Ranking antibody variants against a bacterial thioesterase domain-containing protein

Target, a bacterial thioesterase domain-containing protein: MISHDHLVKIYYKDVDQMGIVYYSRYLEYFEASRTELLASIGLGVTDIEKNGIILPVISSHCEYSRGAKFEQKITVRSKISSIPRSRLHIDYYVFLNNEREILVSGYTEHAFINDKGVAVRAPKMILDCFRQEGLVAIGK

Starting antibody Fv, numbered sequentially along each chain (H: heavy, L: light; target residues have no prefix): VH: QVQLVQSGAEVKKPGASVKVSCKASGYTFTDYIINWVRQAPGQGLEWMGDIGDDPRDTQYDKKFQGRVTMTRDTSISTAYMELSRLRSDDTAVYYCARSNDYTDYEDESIVWGQGTTVTVSS VL: DIQMTQSPSFLSASVGDRVTITCRASQGIGDYLAWYQQKPEKAPKRLIYAASNLQSGVPSRFSGSGSGTEFTLTISSLQPEDFATYYCQQNAQVTVTFGQGTKLEIK

All structures and binding effects described here are computed rather than measured.

Do H:R56G and H:Y105G together push the starting design's predicted affinity up or down? Down, by a lot. H:R56 had formed a salt bridge with E109 and a hydrogen bond with H89, while H:Y105 lay against K124 and L127 and hydrogen-bonded to the A122 backbone. The variant cannot be placed reliably on the target. Removing both side chains plausibly costs those contacts and loosens the loops, though the edits' shares are unknown. Neither is kept.

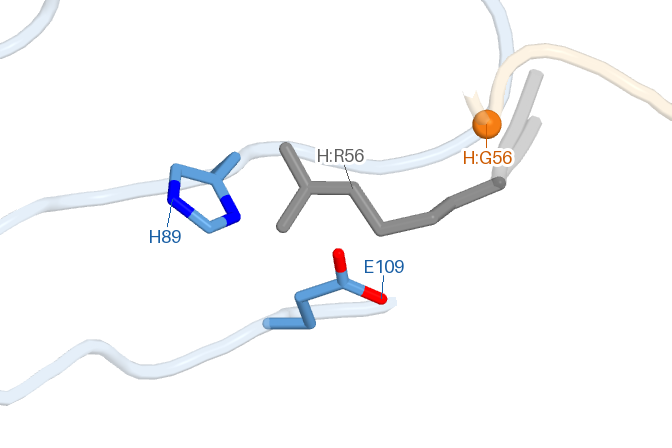
H:R56G beside H89 and E109, with the old side chain gray, the new one orange and target residues blue. Here and below, any dashes link polar atoms that lie close in one sampled model; the discussion ignores those that don't recur across predictions.

Give a verdict on H:D31E with H:R56S: tighter, looser or the same predicted binding? Looser, with no trustworthy bound structure. H:D31 only grazed I138, and glutamate preserves its charge. Serine cannot replace the salt bridge from H:R56 to E109, making it the likelier cause, although it is not tested alone. The starting design stays.

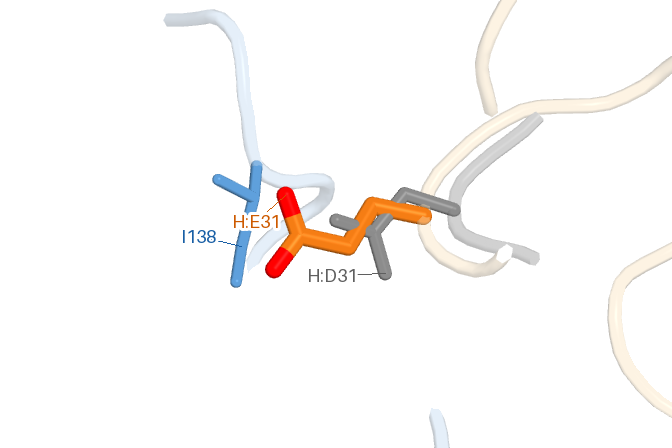
H:D31E beside the target's I138.

Choose one label for the modelled effect of L:Y32L: beneficial, detrimental or neutral. Roughly neutral. The tyrosine only brushed K124, and leucine finds no lasting partner, so there seems to be little to lose. The edit is set aside.

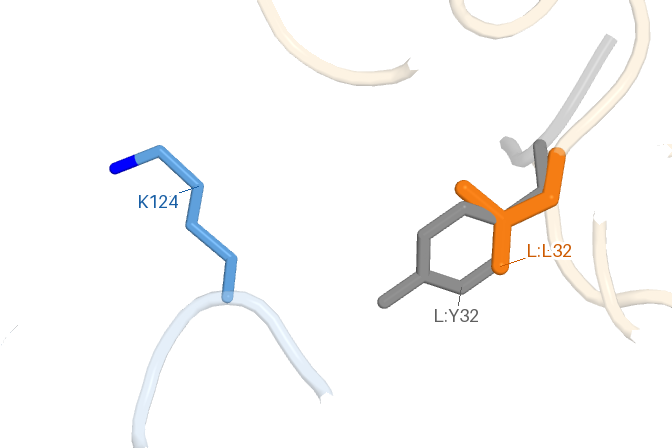
L:Y32L beside the target's K124.

How is a variant with H:D101Y and L:V96D predicted to bind compared with the best design so far? More tightly, and both edits are carried forward. H:D101 scarcely reached I83, R85 and L127, whereas tyrosine rests against R85 and I138 and hydrogen-bonds to R85 through its backbone. L:D96 turns a glancing contact with R121 into a salt bridge.

The binder also shifts: H:Y102 gains contact with I83 and stops packing against R131, while H:Y105 leaves K124. Added ring packing and an acid facing an arginine could both help, but this step cannot separate them.

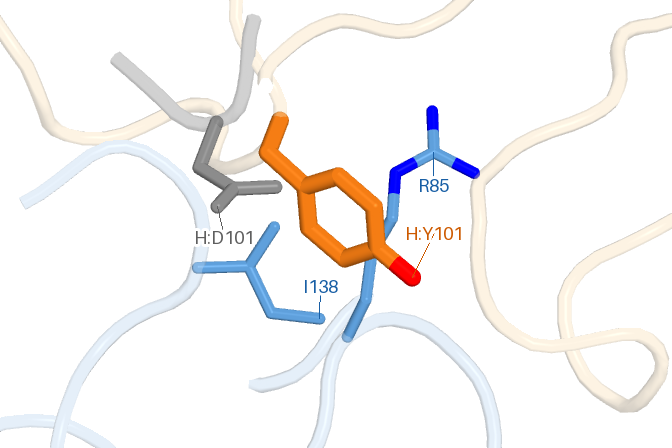
H:D101Y with R85 and I138, the earlier binder superimposed on the variant's pose.

Does combining L:A92Y, L:Q93K and L:D96Y improve predicted binding, or is it a liability? It is a serious liability, leaving no reliable complex, and is dropped. All three original residues engaged R121, L:A92 and L:Q93 through their backbones and L:D96 through its charge. L:Q93 also lay against V118. Removing the acid while adding a lysine near this arginine may be the problem, but no single edit can be blamed.

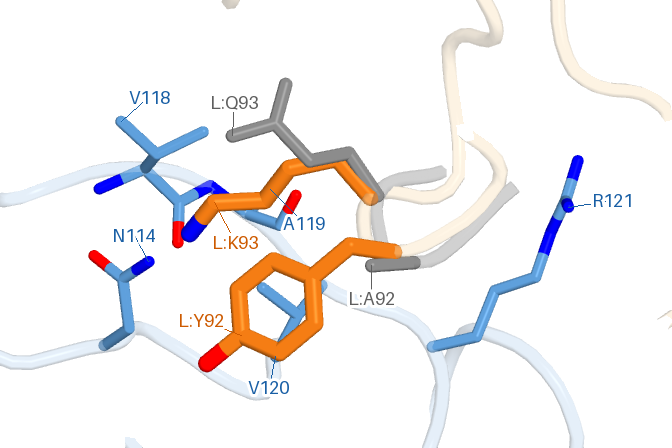
L:Q93K and L:A92Y with N114 and V118 through R121, the variant superimposed on the earlier pose.

Would H:Y101D with L:D96L be expected to make binding worse or better? Much worse, and the binder's placement becomes uncertain. The edits remove the ring that met R85 and I138 and the charge that paired with R121. Leucine can fill space but cannot form a salt bridge. The result supports the earlier pairing of H:Y101 and L:D96, which both stay.

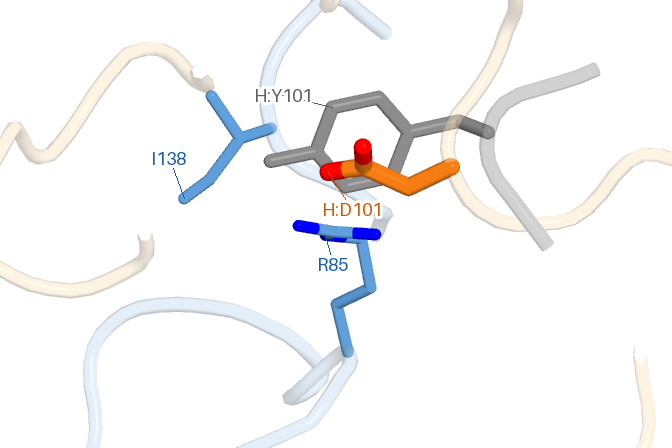
H:Y101D beside the target's R85 and I138.

In your opinion, do H:I33V and H:Y102V move computed affinity up or down? Sharply down, with no dependable pose, so neither is kept. H:I33 had leaned on R85. H:Y102 nestled among I83, R85, L127, A137 and I138, hydrogen-bonding to the backbones of I83 and I138. Valine is probably too short to span that largely hydrophobic patch, though trimming H:I33 may contribute.

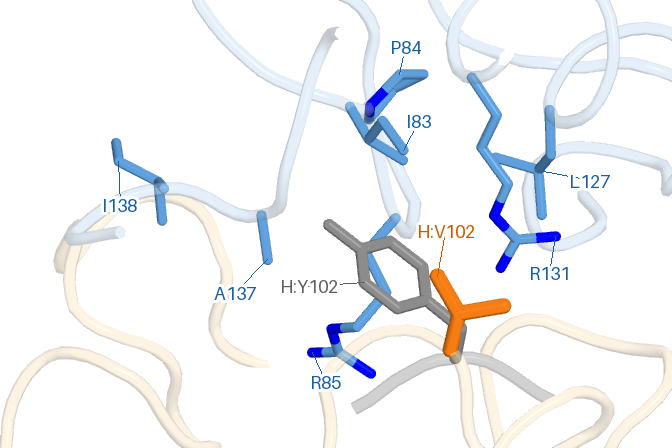
H:Y102V among I83, P84, R85, L127, R131, A137 and I138.

What is your verdict on H:Y102E alone: tighter, looser or the same in the model? Far looser, so tyrosine stays. There is no credible structure to inspect, but this edit isolates the position. Glutamate likely gives up the ring's broad packing and brings a charge that is costly to bury beside I83, L127 and I138.

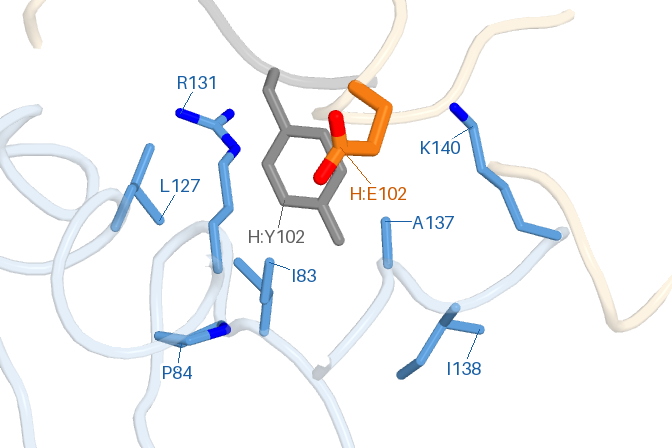
H:Y102E among I83, P84, L127, R131, A137, I138 and K140.

Which label fits the predicted effect of H:T103D, H:D104P and L:V94P: beneficial, detrimental or neutral? Strongly detrimental, and all are discarded. H:T103 had touched R121, while H:D104 lay against K124 and L127 and formed a salt bridge with R131. L:V94 packed along A119 to R121, with backbone hydrogen bonds to A119 and R121. The new contacts are uncertain, but proline restricts the backbone and lacks an amide hydrogen, so either proline could disturb its loop's fit.

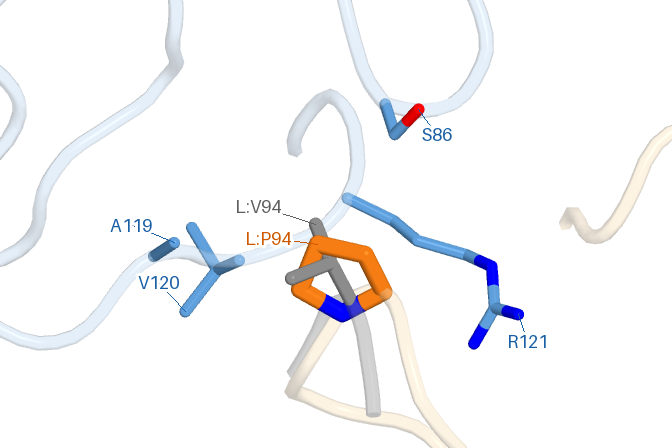
L:V94P beside S86, A119, V120 and R121.

Describe how a variant with H:I33Q, H:Y101E and L:A92Y is expected to bind relative to the best design so far. Far more tightly, and all three edits are carried forward. H:Q33 preserves packing against R85 and adds a hydrogen bond to it. L:Y92 retains the backbone bond with R121, while also covering V120 and hydrogen-bonding to N114. H:E101 lies against I83, R85 and L127, giving up the tyrosine's contact with I138.

The pose shifts too, bringing H:D57 against R87. The gain belongs to the combination and need not mean that each edit helps. L:A92Y, after all, also appeared in a set that fared badly.

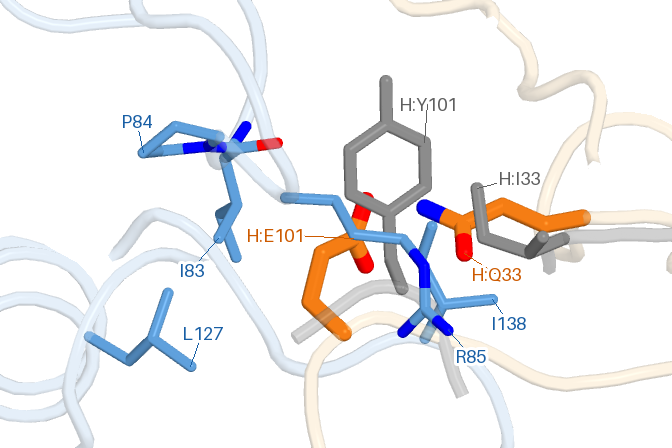
H:Y101E and H:I33Q with I83, P84, R85, L127 and I138, the earlier binder superimposed on the variant's pose.

Is L:Y32R an improvement in modelled binding or a liability? Neither; it is about neutral and is not adopted. In this pose L:Y32 had hydrogen-bonded to the K124 backbone, and arginine makes no persistent contact. As with leucine earlier, the position appears to contribute little.

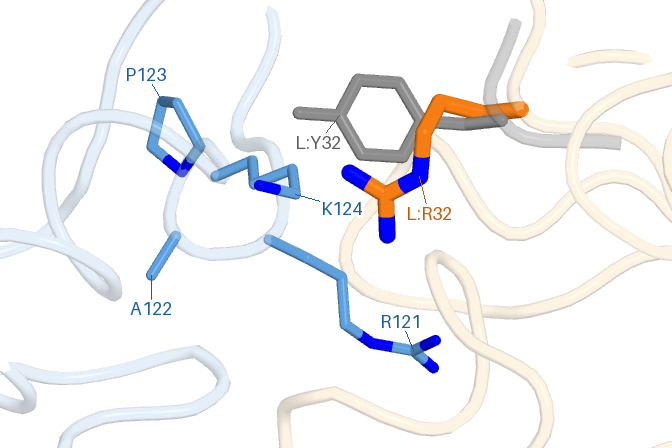
L:Y32R beside R121, A122, P123 and K124.

Hypothetically, would H:D57M, L:Y32D and L:Y92A make binding worse or better? Far worse, by prediction, and none is retained. H:D57 had hydrogen-bonded to the backbone of R85, S86 and R87, whereas methionine merely rests against R87. L:A92 loses the bond to N114 and hardly reaches V120 or R121, and neighbouring L:Q93 and L:V94 lose backbone bonds as well. L:D32 loses the bond to K124. Given the earlier tolerance at that position, the other two edits are the stronger suspects.

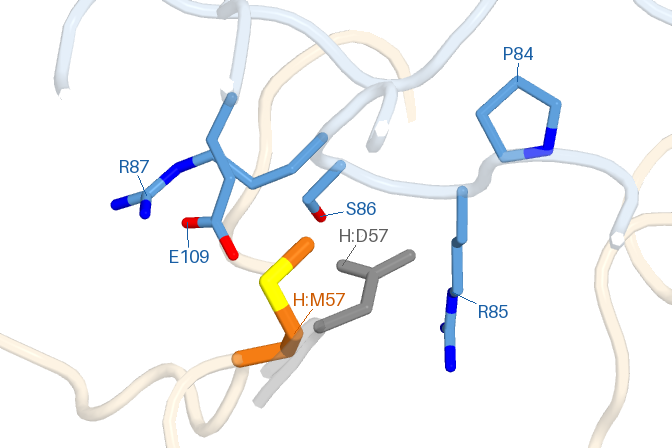
H:D57M with P84, R85, S86, R87 and E109.

Do you think H:Y102F pushes predicted affinity up or down? Neither direction, it seems, and tyrosine stays. Phenylalanine preserves the packing against I83, L127 and R131 but lacks the hydrogen bond to the L127 backbone. Alongside the valine and glutamate variants, this suggests that the aromatic ring matters more than its hydroxyl.

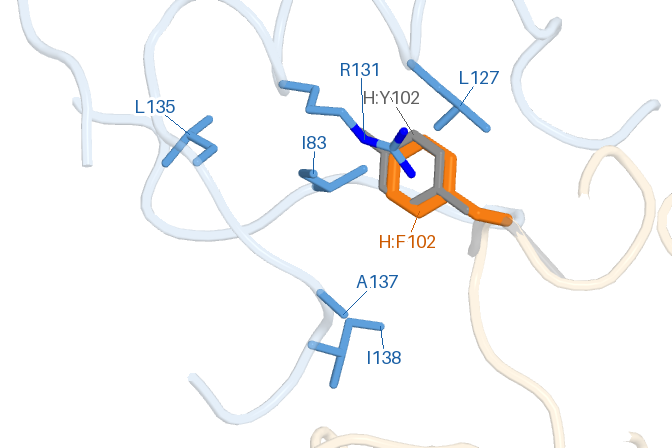
H:Y102F among I83, L127, R131, L135, A137 and I138.

Give a verdict on H:E101Y: tighter, looser or the same computed binding? Tighter, and the edit is carried forward. Tyrosine keeps contact with R85 and exchanges I83 and L127 for I138. As the binder shifts, H:D57 gains a salt bridge with R85 and H:T30 bonds to the G139 backbone, while H:R56 leaves H89. A ring seems to fit against R85 and I138 better than an acid does, despite the arginine's charge. The earlier three-edit gain therefore probably came in spite of H:Y101E.

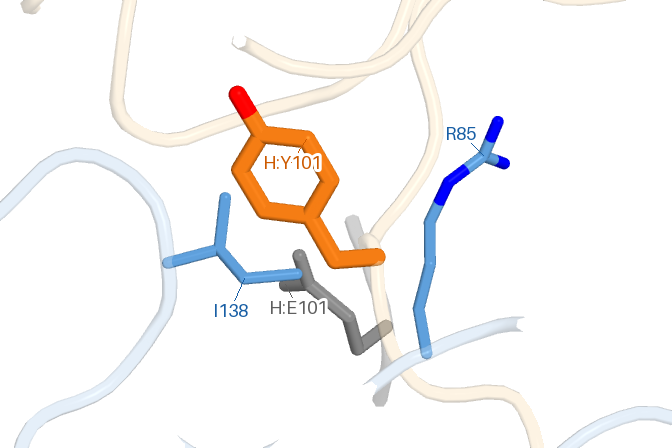
H:E101Y with R85 and I138, the earlier binder superimposed on the variant's pose.

Choose a label for H:T103D alone: is it predicted to be beneficial, detrimental or neutral? Detrimental, so threonine stays. H:T103 had rested against R121, but aspartate forms no stable contact despite its complementary charge. Next door, H:D104 loses its packing with K124 and L127. Adjacent acids may repel each other and unsettle the loop.

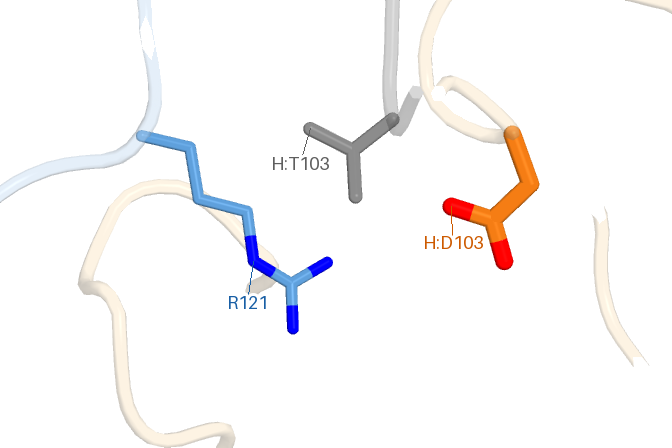
H:T103D beside the target's R121.

The best design overall carries H:I33Q, H:D101Y, L:A92Y and L:V96D. It is predicted to bind far better than the start, with a confidently modelled interface.

Its sequence is: VH: QVQLVQSGAEVKKPGASVKVSCKASGYTFTDYQINWVRQAPGQGLEWMGDIGDDPRDTQYDKKFQGRVTMTRDTSISTAYMELSRLRSDDTAVYYCARSNYYTDYEDESIVWGQGTTVTVSS VL: DIQMTQSPSFLSASVGDRVTITCRASQGIGDYLAWYQQKPEKAPKRLIYAASNLQSGVPSRFSGSGSGTEFTLTISSLQPEDFATYYCQQNYQVTDTFGQGTKLEIK

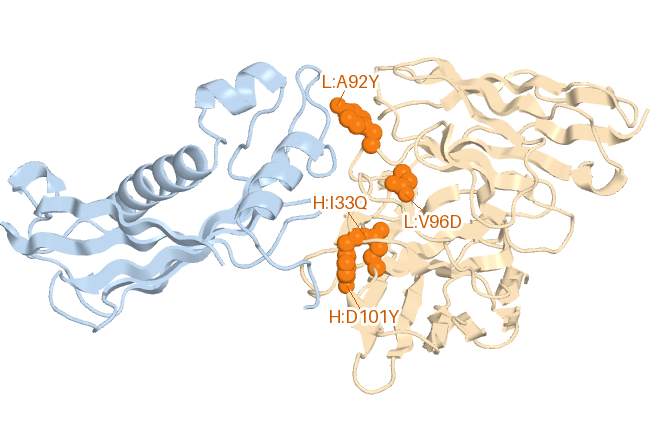
The whole final complex, with the target pale blue, the binder pale orange and side chains that differ from the start as orange spheres.

The predictions favor a binder that surrounds the target's R85 and R121 with well-placed acids: H:D50 pairs with both, H:D57 with R85 and L:D96 with R121. They also favor aromatic rings on the nearby hydrophobic surface, with tyrosine at H:101 against R85 and I138, and tyrosine or phenylalanine at H:102 against I83 and L127. Single edits support these ring preferences. The hydrogen-bonding H:Q33, the L:Y92 ring by V120 and N114, and L:D96 are supported only in combinations.

The predictions further favor keeping H:T103 against R121, H:D104 paired with R131, and the backbone of L:92 to L:94 bonded along A119 to R121. L:32 tolerates leucine or arginine. Avoid acids at H:101 to H:103, even with target arginines nearby. Be wary also of prolines in the contact loops, a small residue at H:56 or H:102, and loss of the acid at H:57 or L:96, since each appears in combinations predicted to bind more weakly.